User: The target is a Rieske 2Fe-2S domain-containing protein from Streptomyces: MSDDLRWVAVLADEELLEGELLDVETDGRRVMLVRLIDGPVKAFQANCPHQGSLLADGEWDMEENILICPSHLWEFDLTNGRGINPSNCRLREYPVRLNGRHLDVALPDETGMTSR

The starting binder is a nanobody: QVQLVESGGGVVQPGRSLRLSCAASGSTFGISTMGWYRQAPGKQRELVASIRVGSGSTNYADSVKGRFTISRDNSKNTMYLQMNSLKPEDTAVYYCYALQRSEGGRRKAKIKIYWGQGTQVTVSS

In silico complex, binder last:
């Protein structure tokens, strides 16, 4: 099974503000982007691993960098994607790069999406 | 909801020029960035150039700086890529893309990215 990631242009760097959560849909794929306060841009799977709620609709505790899923209040550490409550889960994280003034995210091929 | 149609591709000799066009139609409100990616056989899709709709700010891949110019005609919802001094390594399918931004709540936004069907550019002697 190929799990090759492909760089996908997402948006200009200036379009993602510090403290902003973005729900991004491109080419049949969906990703959550965030720019941490005084920190880097992070890219994670868009859907909560519990029941698939959109994580970008959740609440971000900026002091602790905890994202709280809107449906059943599962908590995730936005610095690394690890589950906090419950602790035995995690979000898939995707590579991010700055290409000039444009943010790219490495995402799986639409037709070769990972089975899980 | 947004449709992108590229045109202007073709076969040219090295050193010549081509101008690509991309027309956007449909529900175009909220498009904030348009641009071009290209993909050669066996390679990953790479950014060529982008332009912000409001400010007109541009971004170019290093490999095309000084040779390619992106521009936009706001009155026609049409974006252009002027490609001068073409080289064989510019051979690829060129894809127009558009980024549409809408509000998703306080400090939240929804982003949808649209892609055109692609237009082939072939640079060969």
């Amino acid at each position: 099974m190929s799990d090759d990631l492909r760089w996908v242009a997402v948006l200009a760097d200036e379009e993602l503000l510090e403290g902003e959560l973005l729900d991004v849909e491109t080419d049949g794929r969906r990703v959550m982007l965030v720019r941490l306060i005084d920190g880097p841009v992070k890219a994670f799977q868009a859907n909560c691993p519990h029941q698939g709620s959109l994580l970008a609709d959740g609440e971000w505790d900026m002091e602790e960098n905890i994202l709280i899923c809107p449906s059943h209040l599962w908590e995730f550490d936005l610095t690394n994607g690890r589950g906090i409550n419950p602790s035995n889960c995690r979000l898939r994280e995707y590579p991010v790069r700055l290409n000039g003034r444009h943010l790219d995210v490495a995402l799986p091929d639409e037709t070769g999406m990972t089975s899980r | 909801q947004v449709q992108l149609v590229e045109s202007g591709g073709g076969v040219v000799q090295p050193g010549r020029s081509l101008r690509l066009s991309c027309a956007a139609s449909g529900s175009t409100f909220g498009i904030s960035t348009m641009g071009w990616y290209r993909q050669a056989p066996g390679k990953q899709r790479e950014l060529v150039a982008s332009i912000r709709v409001g400010s007109g700010s541009t971004n170019y891949a290093d490999s095309v700086k000084g040779r390619f110019t992106i521009s936009r005609d706001n009155s026609k919802n049409t974006m252009y890529l002027q490609m001068n001094s073409l080289k064989p390594e510019d051979t690829a399918v060129y894809y127009c893309y558009a980024l549409q931004r809408s509000e998703g709540g306080r400090r939240k936004a929804k982003i949808k990215i649209y892609w055109g069907q692609g237009t082939q550019v072939t640079v060969s002697s």

How does it sit on the target?

Advisor: All structures and binding outcomes here are computed, not measured. Numbering runs sequentially along each chain, not by an antibody scheme.

CDR3 lies like an extra strand beside target L21 to E25, pairing backbones through binder R107, A109, I111 and I113. Binder R52, R101 and K110 form salt bridges with acidic target residues, while CDR1's T33 and several framework residues extend the interface.

User: Can G104->L + K108->Q be regarded as beneficial?

Advisor: Yes, it is predicted to help and becomes the running best. Binder L104 rests against target A56, where glycine had no lasting contact. Q108 stays against target L21, and its hydrogen bonds shift from the target's D57 and G58 backbone to A56 and G58. Either edit may anchor the loop better.

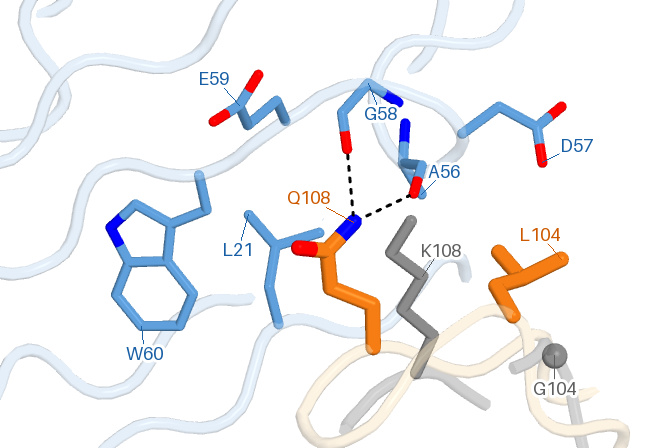
K108->Q and G104->L near target L21, A56 and G58, with old side chains gray, new ones orange and target residues blue. Each close-up shows one of several predicted models, with close polar atoms joined by dashes; the discussion ignores those that don't recur across predictions.

User: What would you expect from Q100->E + R107->G?

Advisor: Expect stronger binding, probably; both edits carry forward. Binder G107 gives up arginine's packing against target G19 and M62 but keeps the backbone bond to L21, suggesting that side chain is dispensable. Position 100 has no stable contact either way. Elsewhere, binder K110 gains a salt bridge to target D57, which may contribute.

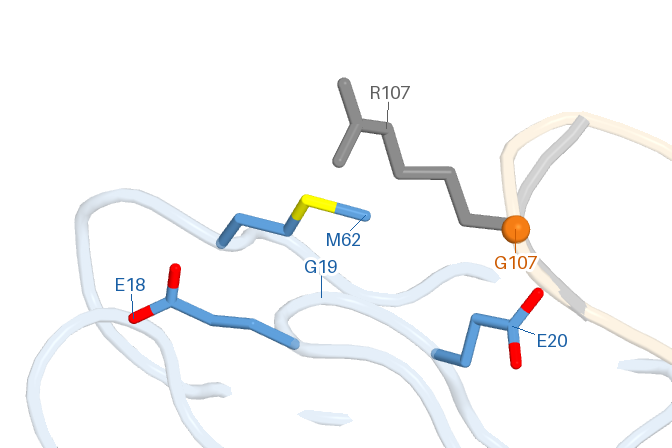
R107->G beside target G19 and M62.

User: Would you keep S50->E + R101->P or drop it?

Advisor: Drop it; predicted binding suffers badly. No reliable placement emerges. Binder S50 only grazed target E14, but binder R101 bonded to target E15's backbone and paired with E20. Proline removes that charge and constrains the loop, while glutamate adds acid near acid, so either could be responsible.

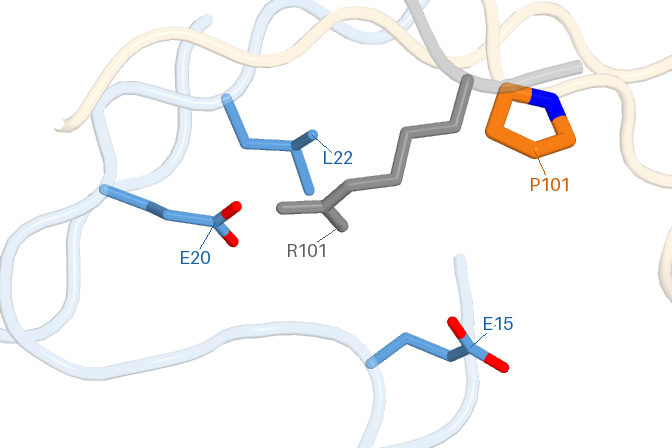
R101->P near target E15, E20 and L22.

User: Is R52->K + V53->T beneficial?

Advisor: No, it is predicted to be inconsequential, and the running best stands. Lysine preserves the positive charge and the salt bridge to target E15, while neither residue at binder position 53 engages the target steadily.

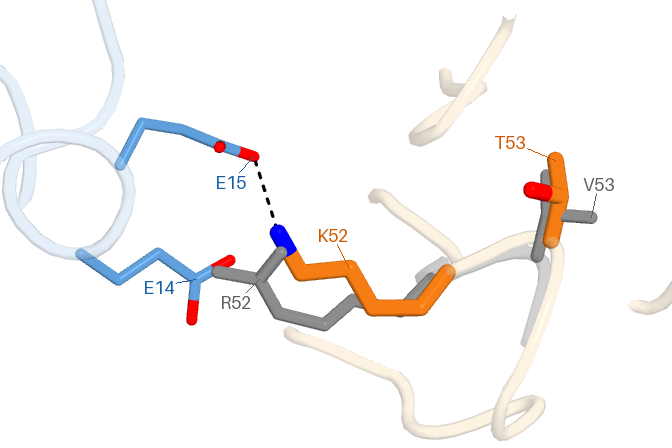
R52->K and V53->T with target E14 and E15.

User: What should I expect from T33->S + K110->R?

Advisor: Expect roughly unchanged binding, so neither is adopted. Serine's hydroxyl keeps the hydrogen bond to target E15. Binder R110 retains the bridge to target D57 and adds D23, but loses packing against L54 and approaches the target's positive R30. These effects may cancel.

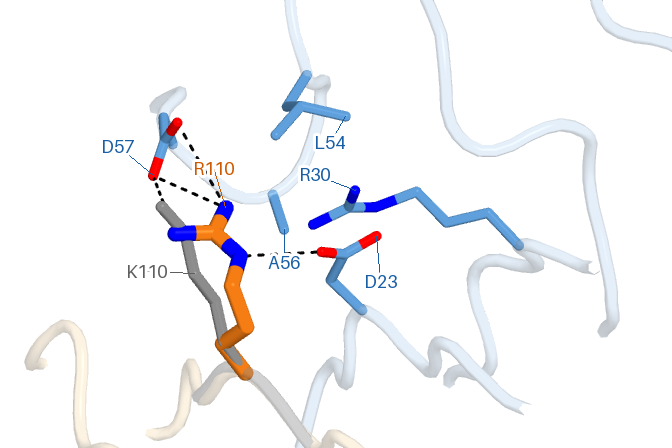
K110->R among target D23, R30, L54 and D57.

User: Keep or drop A109->Y + I111->Y?

Advisor: Drop it; modelled binding is far worse. The design has no dependable pose. Both original residues paired with the target strand, and binder I111 also nestled against target L22 and V24. Aromatic rings may be too bulky at one or both sites.

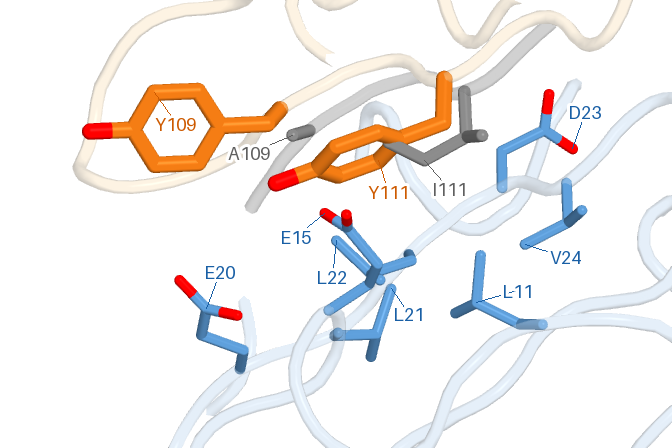
I111->Y and A109->Y laid onto the earlier design's pose, beside target L21 to V24.

User: Does R106->I + I111->V benefit engagement?

Advisor: No, the prediction is about level, leaving the running best in place. Binder R106 only brushed target M62, so isoleucine has little to lose. The smaller V111 keeps both the backbone pairing and the hydrophobic contact with target L22 and V24.

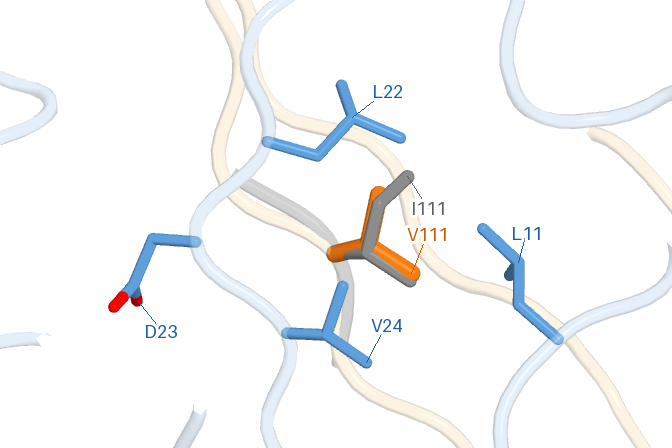
I111->V near target L22 and V24.

User: What would happen with L99->H + L104->F + K112->N?

Advisor: Expect weaker binding, likely. Binder L99 and K112 lay against target E15 and E25 respectively, and their replacements make only glancing contact. F104 covers target A56 and adds D57, but binder R52 and R101 lose their bonds to target E15. A looser hold on those glutamates may explain it.

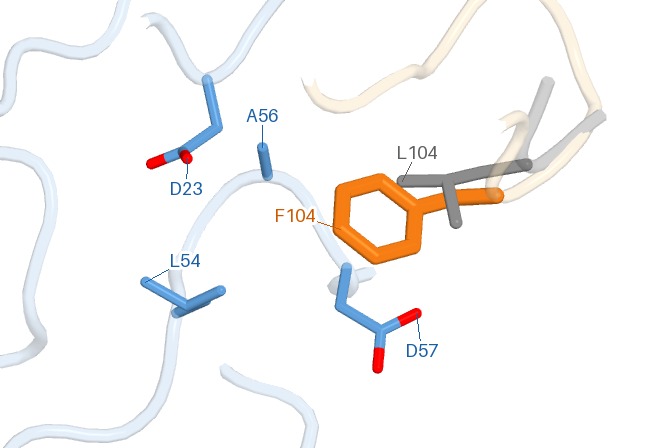
L104->F beside target A56 and D57.

User: Would you keep R52->V + G107->N?

Advisor: Either way; predicted binding hardly shifts, so the running best stays. Valine forfeits the salt bridge to target E15, while asparagine keeps the backbone bond to target L21 and reaches M62. The bridge may be dispensable, or its loss offset.

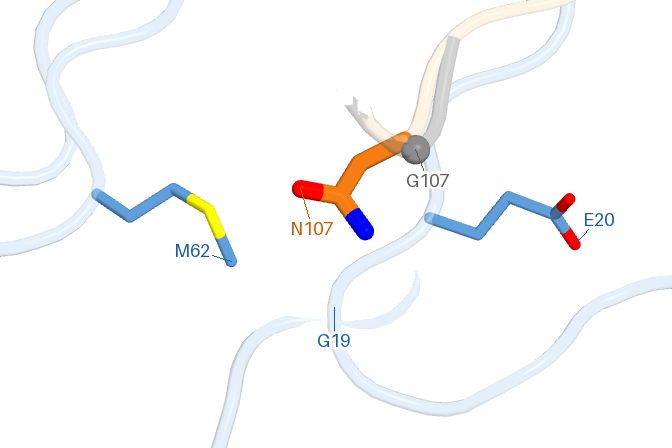
G107->N near target G19, E20 and M62.

User: Can N59->F + G107->F + I111->V be considered beneficial?

Advisor: No, it is predicted to be detrimental. Binder F59 trades a hydrogen bond to target E14 for packing against target R101. Binder F107 adds contact with target M62, and V111 keeps isoleucine's partners. The lost polar bond may matter, but no edit is isolated.

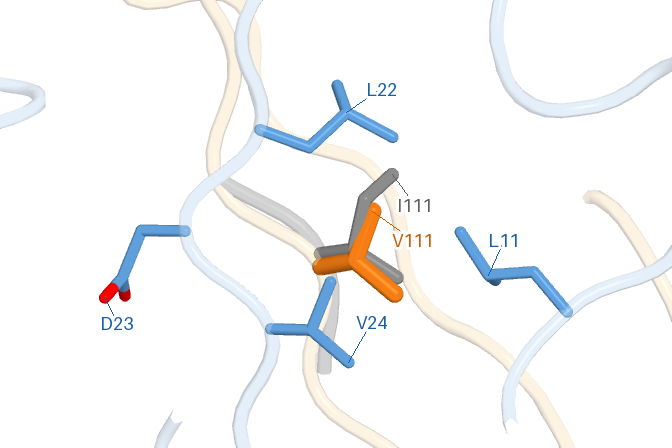
I111->V with target L11, L22 and V24.

User: What do you expect of Q108->Y + A109->F?

Advisor: Expect much weaker binding. The complex cannot be placed with confidence. Tyrosine removes the amide that bonded to the target backbone at A56 and G58, and phenylalanine may crowd the strand pairing that alanine allowed.

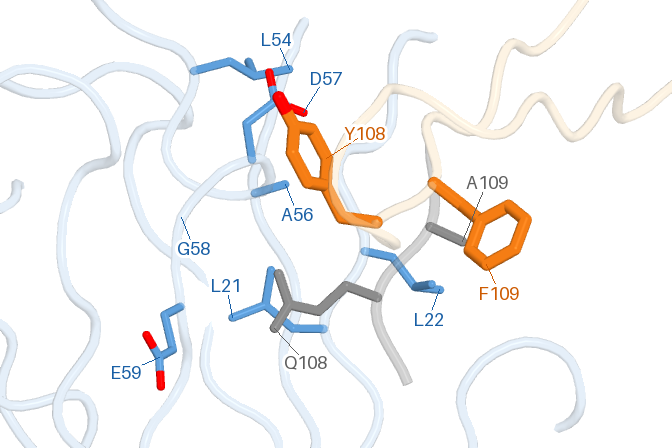
Q108->Y and A109->F laid onto the earlier design's pose, near target L21, A56 and G58.

User: Is G30->L + V53->T + K110->R one to keep or drop?

Advisor: Keep it; predicted binding improves, making this the running best. Binder R110 again exchanges packing against target L54 for a bridge to D23, retaining D57 and nearing target R30. Binder positions 30 and 53 make no lasting contact before or after. Since K110->R and V53->T each appeared in a neutral design, the contacts don't explain the gain.

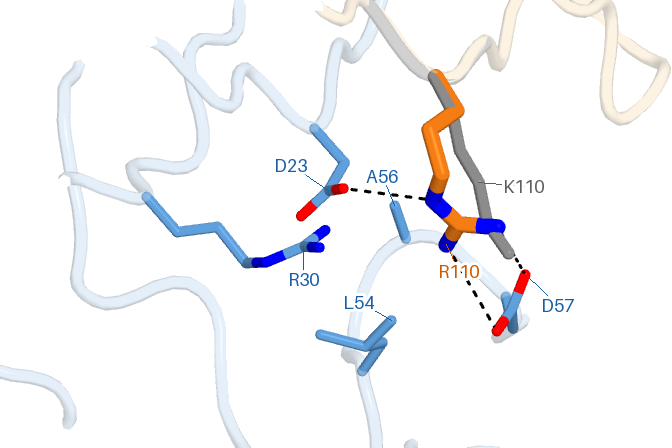
K110->R beside target D23, R30 and D57.

User: Does T33->I + I113->Q help?

Advisor: No, it harms modelled binding. Binder I33 still touches target E15 but cannot hydrogen-bond through its side chain. Q113 keeps the strand pairing and adds hydrogen bonds to target T26 and V10's backbone. These may not repay the lost hydroxyl or the cost of pulling an amide out of water.

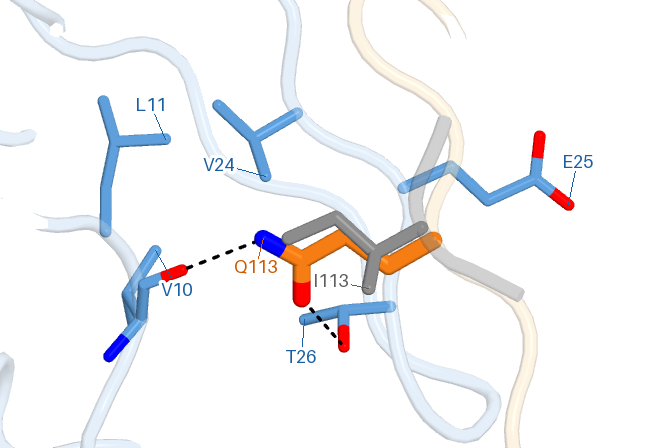
I113->Q near target V10, E25 and T26.

User: What would R52->K + I111->V do?

Advisor: Expect weaker binding, likely. Both residues keep their target partners, though binder Q44 loses a hydrogen bond to target D104. Each edit appeared earlier in a neutral design, and the local contacts don't account for this decline.

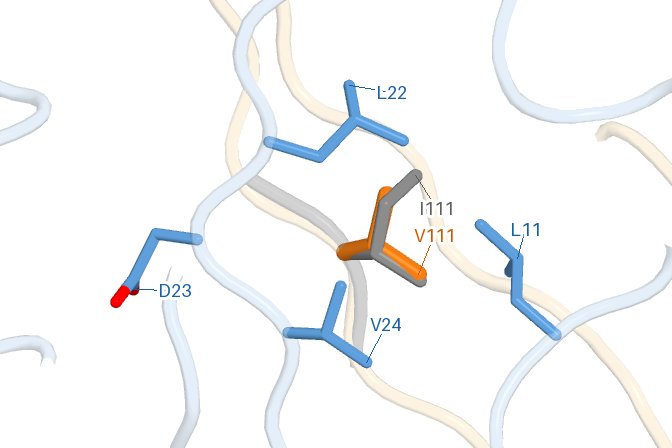
I111->V beside target L22, D23 and V24.

User: Would you keep or drop R52->K + K112->D?

Advisor: Drop it; computed binding suffers. Binder K52 bridges to target E14 as well as E15, but D112 replaces a salt bridge to target E25 with neighbouring negative charges. That repulsion is a plausible cause, though the other edit could contribute.

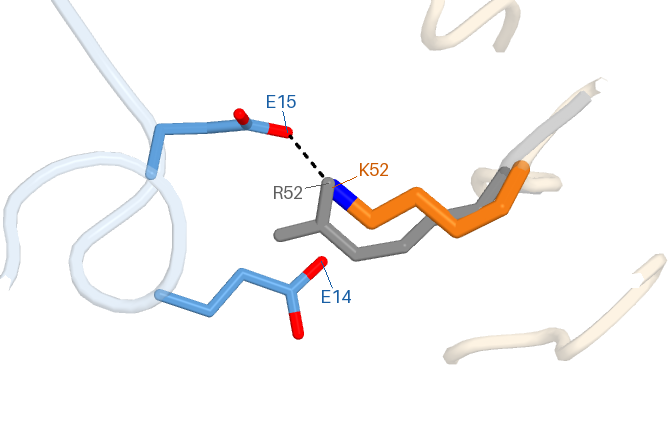
R52->K near target E14 and E15.

User: Can R52->N + A109->I be regarded as beneficial?

Advisor: No, it is predicted to be severely detrimental. The pose shifts, and asparagine loses the bridge to target E15. Binder I109 presses against target E20 and keeps its backbone bond to L21 but loses D23, while binder G107 unpairs from target L21. The branched side chain may pry the strands apart.

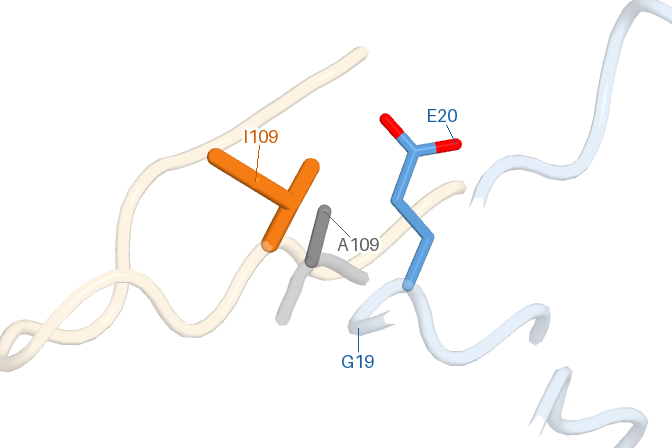
A109->I near target G19 and E20, with the old binder laid onto the new pose.

User: Which design is best overall?

Advisor: The one carrying G30->L + V53->T + Q100->E + G104->L + R107->G + K108->Q + K110->R: QVQLVESGGGVVQPGRSLRLSCAASGSTFLISTMGWYRQAPGKQRELVASIRTGSGSTNYADSVKGRFTISRDNSKNTMYLQMNSLKPEDTAVYYCYALERSELGRGQARIKIYWGQGTQVTVSS

It is predicted to bind far better than the start, with a confidently modelled interface.

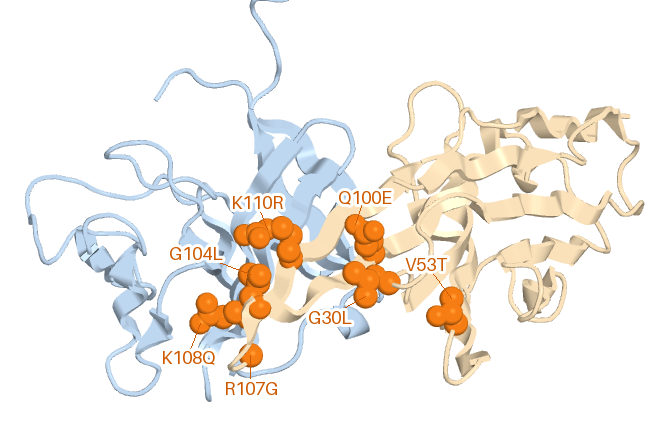
The final complex, with the target pale blue, the binder pale orange and side chains differing from the start as orange spheres.

User: What does this target want from a binder?

Advisor: The predictions favor a CDR3 strand paired with target L21 to E25, with small residues at binder 107 and 109, glutamine at 108 to bond with the target backbone, and aliphatic side chains at 104, 111 and 113. Around it, they favor positive charges at binder 101, 110 and 112, facing target E20, D23/D57 and E25 respectively. A hydroxyl at binder 33 appears to suit target E15, while the charge at binder 52 seems less essential.

They disfavor bulk at binder 109 most consistently, and also designs with proline at 101, tyrosine at 111, acid at 112 or glutamine at 113. Because the edits come in groups, each single-position preference remains an inference.